# Reading the interface of a minibinder for a clostridial nucleotidyltransferase domain

The target is a nucleotidyltransferase domain-containing protein from Clostridia, or possibly one domain of it.

Target sequence: MAVTSLQEIRKTINSICQDDRINRIVLFGSYARGSEDDHSDIDLFIDSDRQITGFDYFELKACFEDALGCEIDLVSDVDLIPYSRIENEIRTTGVTVYER

Starting minibinder: MEEEEEEEEEAILEAAKAILRALYKALRERYNELKARGEPGREEIEAVRILMDALYEVRRILIRARQQ

Backbone model:
Amino acid sequence: MAVTSLQEIRKTINSICQDDRINRIVLFGSYARGSEDDHSDIDLFIDSDRQITGFDYFELKACFEDALGCEIDLVSDVDLIPYSRIENEIRTTGVTVYER
Amino acid sequence: MEEEEEEEEEAILEAAKAILRALYKALRERYNELKARGEPGREEIEAVRILMDALYEVRRILIRARQQ
């Protein structure tokens, strides 16, 4: 069963986030807007000062997916293109769910 | 002609994404199996990590292509 509320997402992320390299995690997309449905992915942005890449990225993604019970779309600060549609969405609709 | 090429490019990107997803899931499962057995196959564990790093770089290329 997918986690369906911002508070449940925040609680889950805070309970499993143990990596000191993570500065901030921002929820965006349909879950941040309150327009999600049963098929919506949870969209998360991670700010790690570009330190989480490669194998570490995939392990973190899997860790979040396991804890949340559904697939997520994990956007890294390494992935983000300035002024892109995704960057704008994170900035305008994003809700911080974890901050160091 | 250009329409056909664009449709072909999109199909290739979608196939690449599907293959990438399948590969990293398989590699992650293999990595977890190797770790659970302790330290047998240190070279195999290293090879899996290198492959996952390479897949991450391919993922970055695909993401940038989609944002262009």

Every structure and binding outcome here is a computational prediction, and none has been tested by experiment.

## Around the target's Phe55 and Phe58

What happens when Arg49→Lys and Arg66→Met enter the binder's second helix? The starting design has no reliable placement on the target, so neither arginine has a known partner.

The variant ranks better and becomes the current lead. Lys49 rests against the target's Phe55, while Met66 makes no lasting contact. Lysine's methylene chain may suit the aromatic ring, but the credit cannot be divided between the mutations.

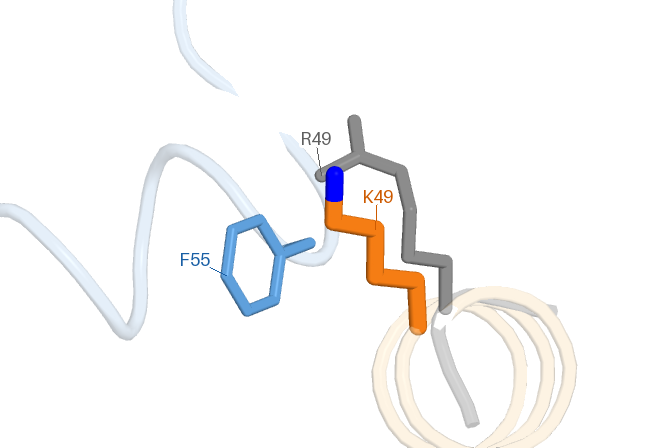
Arg49→Lys beside the target's Phe55, with the old side chain in gray, the new one in orange and target residues in blue. These views use one predicted model apiece and draw its polar contacts as dashes; the text counts only contacts that most of the models share.

How does this lead respond to Tyr24→Leu, Lys49→Tyr and Arg60→Glu? Tyr24, in the first helix, lies against the target's Phe58 and Lys61. Lys49 touches Phe55, and Arg60 only grazes the target's Val78 and Asp79.

Predicted affinity falls sharply, and the lead stands. The model can no longer place the binder with confidence. Losing the ring at position 24 or putting an acid near Asp79 could be responsible, but so could the extra bulk at 49.

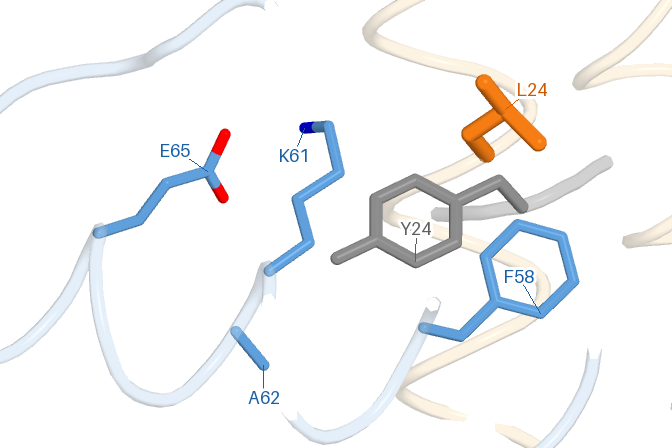
Tyr24→Leu with the target's Phe58, Lys61, Ala62 and Glu65.

## The acidic side of the target's helix

Asn32, in the binder's first helix, has no regular partner on the target. What does Asn32→Arg do?

This variant is predicted to bind much more tightly and takes over as the lead. Arg32 forms a salt bridge with the target's Asp66. The likely explanation is reach combined with charge: arginine can span a gap that asparagine cannot, and it brings a positive group to a carboxylate.

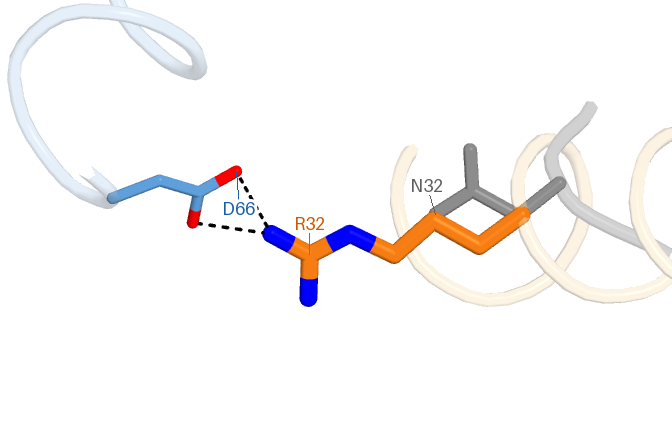
Arg32 from the Asn32→Arg mutation, with the target's Asp66.

With Arg32 now paired to Asp66, what follows from Arg32→His?

The design ranks worse, so arginine stays. His32 hydrogen-bonds to the target's Glu59 instead, and the binder's Arg28 switches its salt bridge from Glu65 to Glu59. Histidine is shorter and usually neutral, and these new pairings apparently do not make up for the old ones.

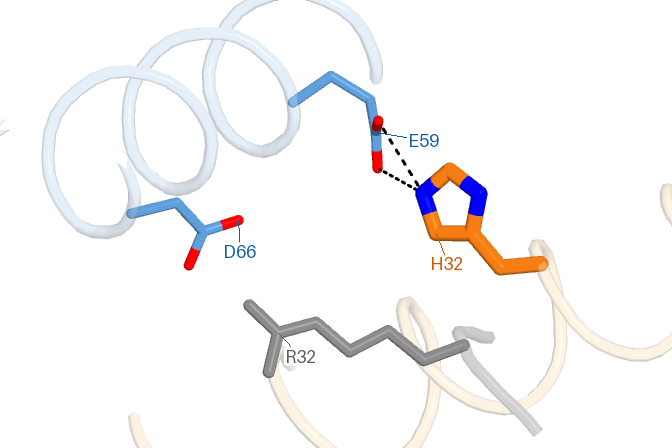
Arg32→His with the target's Glu59 and Asp66.

## The target's Val78 loop and neighboring strand

Back on the second helix, Arg60 still only brushes the target's Val78 and Asp79. How does Arg60→Val fare?

The mutation is predicted to improve binding and is carried forward. Val60 nestles against Val78, and the binder's Arg64 gains a hydrogen bond to that residue's backbone. A compact nonpolar group probably fits here better than a long charged one, and may let the helix settle against the loop.

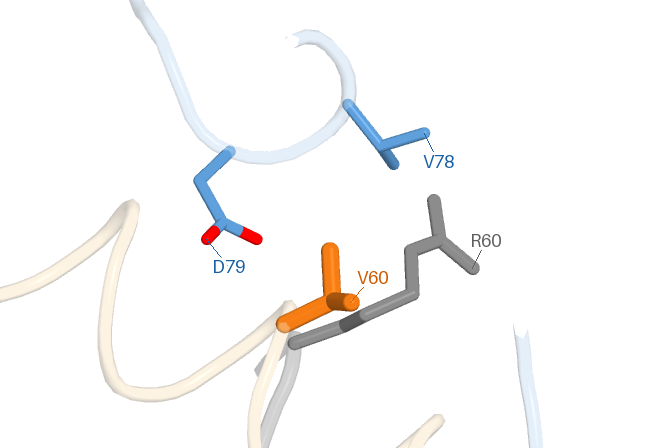
Arg60→Val with the target's Val78 and Asp79.

What about Tyr56→Phe, Arg59→Lys and Ile63→Tyr together? Tyr56 sits against the target's Thr53, Gly54, Tyr57 and Phe58. Arg59 touches Tyr57 and Phe58, hydrogen-bonds to Tyr57 and the Leu74 backbone, and forms a salt bridge with Asp79. Ile63 leans on Asp79.

Predicted affinity rises, and all three join the lead. Phe56 keeps the tyrosine's contacts and adds Val78. Lys59 retains the arginine's polar interactions but leaves Phe58. Tyr63 covers the target's Asp73, Val75 and Asp79 and hydrogen-bonds to Asp73. The wider coverage plausibly helps, though no mutation is tested alone.

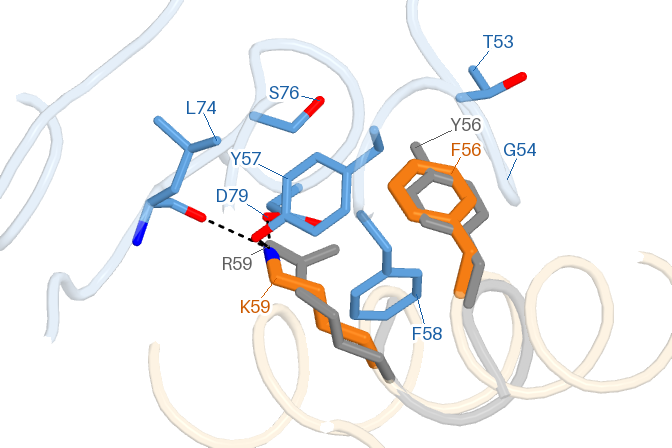
Tyr56→Phe and Arg59→Lys with the target's Thr53, Gly54, Tyr57, Phe58, Leu74, Ser76 and Asp79.

## The target's helix and the binder's periphery

What comes of introducing Arg28→Tyr, Tyr31→Trp and Asp53→Tyr? Arg28 touches the target's Ala62 and forms a salt bridge with Glu65. Tyr31 rests on the target's Phe55, and Asp53 hydrogen-bonds to the Phe55 backbone.

The variant ranks far worse and is dropped. Each new ring finds a surface: Tyr28 meets Glu59 and Ala62, Trp31 meets Phe55, and Tyr53 meets Gly54 and Phe55. However, the salt bridge and backbone hydrogen bond are gone, and the binder's Tyr24 loses Lys61 and Glu65. The added bulk seems a poor trade for those specific pairings, though the blame cannot be pinned on one mutation.

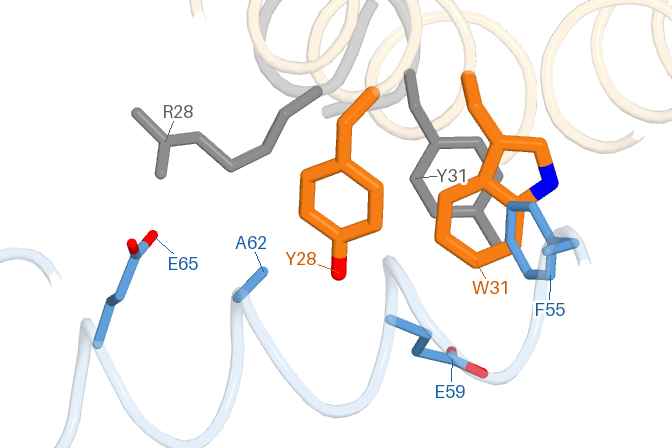
Arg28→Tyr and Tyr31→Trp with the target's Phe55, Glu59, Ala62 and Glu65.

Where do Glu9→Met, Glu33→Arg and Met52→Phe take the design? Both glutamates belong to the first helix and make no persistent contact, while Met52, in the second, lies against the target's Phe55 and Phe58.

The ranking is about the same, and the lead is kept. Met9 and Arg33 remain unengaged, and Phe52 touches the same rings as methionine, so the interface appears little altered.

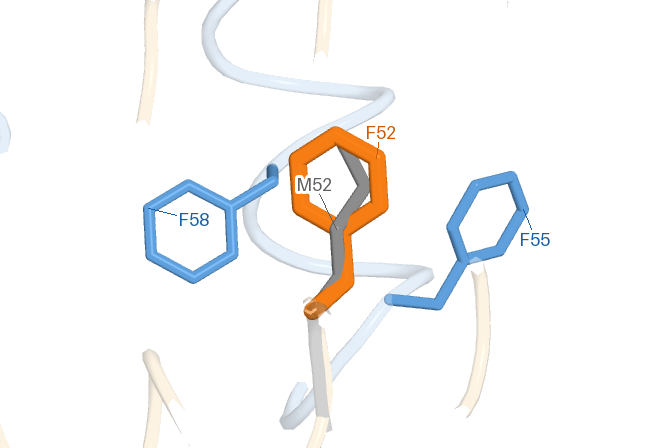
Met52→Phe with the target's Phe55 and Phe58.

Glu2, at the start of the first helix, has no stable contact with the target. What is the effect of Glu2→Ser?

Predicted binding hardly moves, and Glu2 stays. Serine finds no partner either, so the charge here probably matters little to the interface.

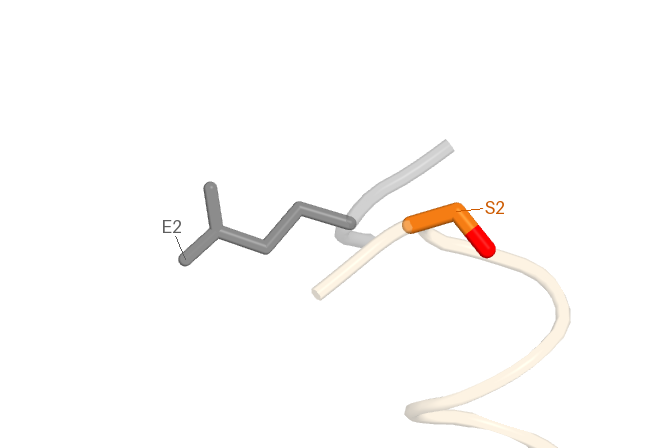
Glu2→Ser, with no target residue near enough to show.

What does Met52→Phe do by itself, where methionine touches the target's Phe55 and Phe58?

Predicted affinity is essentially unchanged, and the lead retains Met52. Phenylalanine meets the same partners. The site seems to accept a flexible or an aromatic hydrophobic side chain equally well.

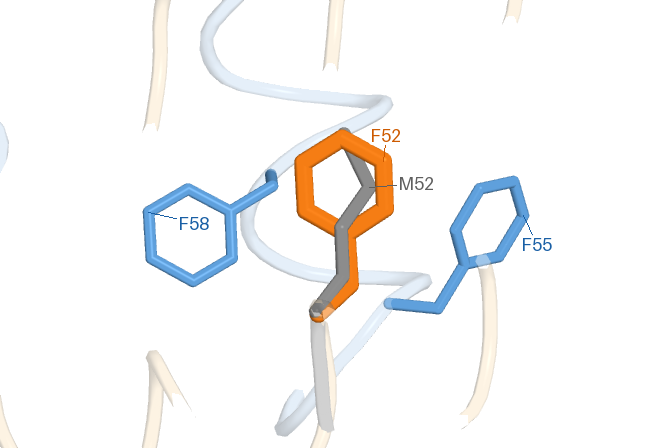
The single Met52→Phe mutation beside the target's Phe55 and Phe58.

Arg28 lies against the target's Ala62 and pairs with Glu65. How does Arg28→Leu change things?

The variant is predicted to bind more weakly and is set aside. Leu28 touches the target's Phe55 instead. The binder's Tyr24 stops packing against Glu65, and its Arg21, while gaining contact with Glu71, comes close to the target's similarly charged Lys61. Both leucine and the earlier tyrosine forfeit the Glu65 salt bridge and disturb Tyr24, suggesting that Arg28 helps hold this helix in position.

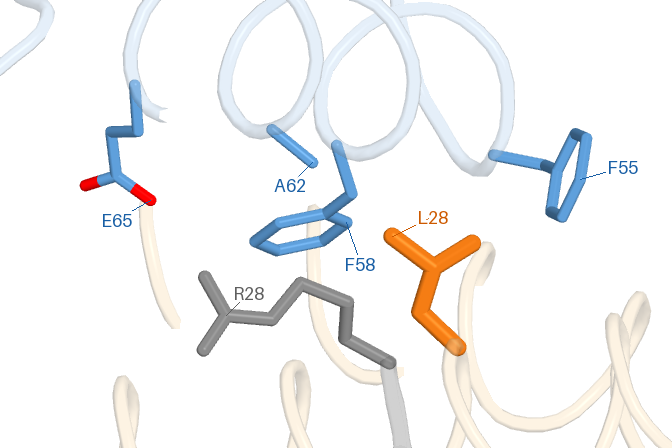
Arg28→Leu with the target's Phe55, Phe58, Ala62 and Glu65.

## Along the binder's second helix and beyond

What do Phe56→Lys, Val60→Leu and Arg64→Lys do in combination? Phe56 sits among the target's Thr53, Gly54, Tyr57, Phe58 and Val78. Val60 touches Val78, and Arg64 hydrogen-bonds to the Val78 backbone while resting on Asp79 and Ile81.

They are predicted to impair binding severely, and none is kept. No dependable binding arrangement emerges. Placing a charge in the largely nonpolar site of Phe56 is the most plausible cause, although the other mutations may contribute.

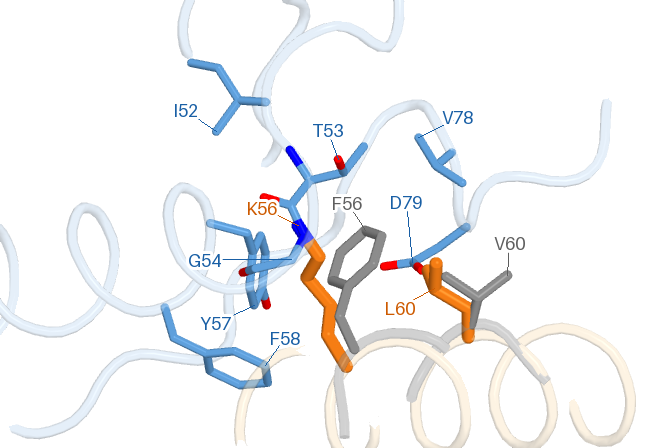
Phe56→Lys and Val60→Leu, overlaid on the lead's pose, with the target's Ile52, Thr53, Gly54, Tyr57, Phe58, Val78 and Asp79.

How do Arg37→Met, Gly41→Ala and Tyr63→Arg compare with the lead? Arg37, late in the first helix, and Gly41, in the connecting loop, have no steady partners. Tyr63 covers the target's Asp73, Val75 and Asp79 and hydrogen-bonds to Asp73.

Predicted affinity falls, so the lead holds. Met37 and Ala41 stay unengaged. Arg63 forms a salt bridge with Asp73 and still touches Asp79, but gives up Val75. Meanwhile, the binder's Lys17 loses its own bridge to Asp73, Lys59 loses the Leu74 backbone, and Val60 leaves Val78. Arg63 may simply displace an existing charge partner while supplying less packing, though it is not tested alone.

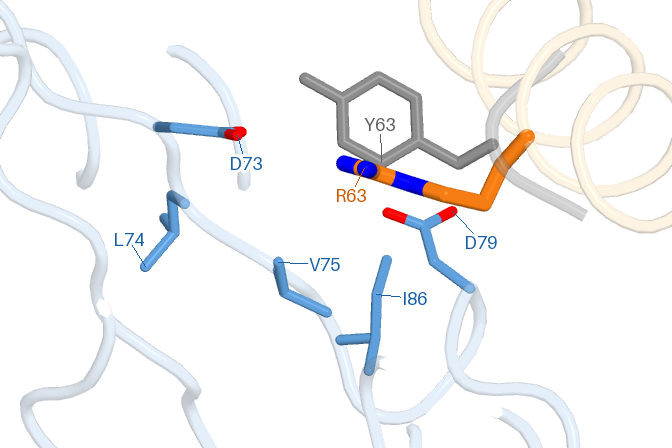
Tyr63→Arg with the target's Asp73, Leu74, Val75, Asp79 and Ile86.

The binder's Leu55 rests against the target's Phe58. What happens with Leu55→Lys?

The design ranks much worse, and leucine remains. Lys55 still touches Phe58, and the binder's Tyr31 gains a hydrogen bond to the target's Glu59. Yet Lys17 loses Asp73, and Lys59 loses its hydrogen bonds to Tyr57 and the Leu74 backbone. A charge in this hydrophobic spot probably shifts the binder enough to break interactions farther away.

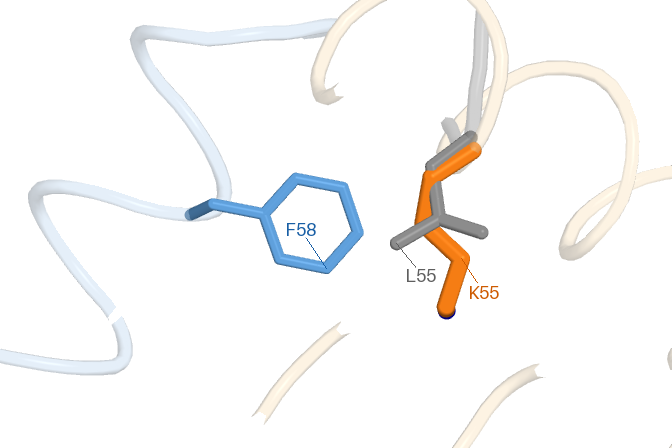
Leu55→Lys with the target's Phe58.

Pro40, in the loop between the helices, makes no sustained contact with the target. What does Pro40→Ala bring?

The variant ranks about level with the lead and is not adopted. Alanine also lacks a partner, and any added loop flexibility seems to matter little.

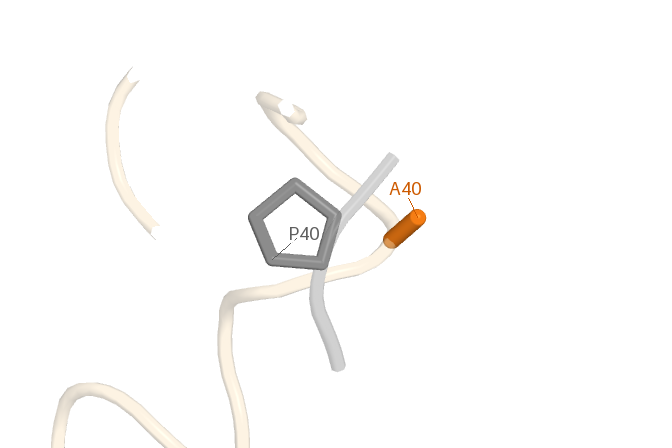
Pro40→Ala, with no target residue within drawing distance.

What follows from reversing a charge with Glu6→Arg, early in the first helix, where glutamate has no regular target partner?

Predicted binding stays much as it was, and Glu6 is retained. Arg6 forms no lasting contact. Compared with position 32, this suggests that a positive charge helps only when it can reach an acidic partner.

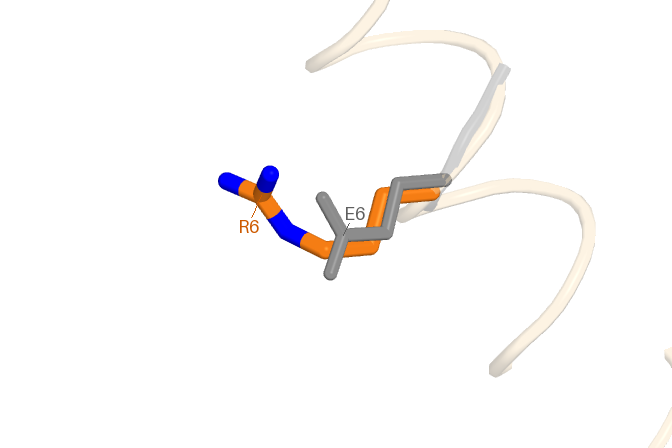
Glu6→Arg, with no target residue close enough to draw.

And what of Ala47→Glu, in the second helix, where alanine does not steadily touch the target?

There is no appreciable change in rank, so Ala47 stays. Glutamate makes no consistent contact either, which probably explains why it is tolerated.

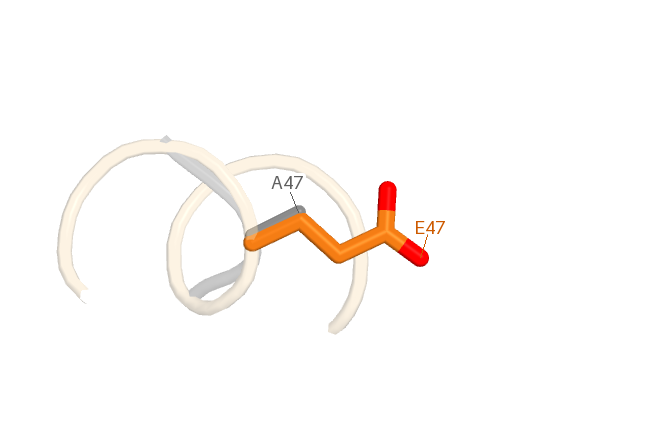
Ala47→Glu, with no target residue nearby to display.

## The interface as a whole

The best design carries Asn32→Arg, Arg49→Lys, Tyr56→Phe, Arg59→Lys, Arg60→Val, Ile63→Tyr and Arg66→Met. It ranks far better than the start, and its interface is predicted with confidence.

Final sequence: MEEEEEEEEEAILEAAKAILRALYKALRERYRELKARGEPGREEIEAVKILMDALFEVKVILYRAMQQ

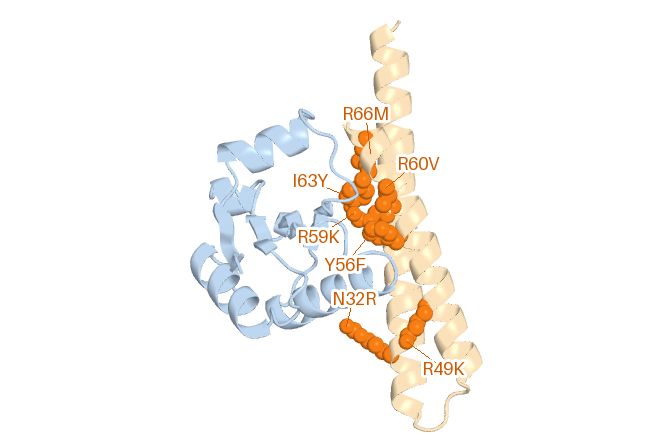
The final complex, with the target in pale blue, the binder in pale orange and side chains that differ from the start as orange spheres.

The predictions favor a hydrophobic center over the target's Phe55, Tyr57, Phe58 and Val78. The binder supplies it with methionine or phenylalanine at 52, leucine at 55, a ring at 56 and a compact valine at 60, flanked by Tyr24, Tyr31 and Lys49.

Around that center, they favor long, positive side chains that reach the target's acids, most clearly Arg32 to Asp66 and Arg28 to Glu65. In the modelled complex, Lys17 also pairs with Asp73, Arg21 with Asp41 and Glu71, Lys25 with Glu71, and Lys59 with Asp79. The binder's Tyr63 combines packing with a hydrogen bond to Asp73, while its Asp53, Arg64 and Gln67 bond to the target's backbone. Several of these residues are never varied alone, so their individual importance is uncertain.

The predictions argue against putting charge into the hydrophobic center, trading established polar pairs for bulk, or adding a salt bridge at a neighbor's expense. The mutations tried at binder positions without a target partner, such as 2, 6, 40 and 47, leave predicted binding about where it was.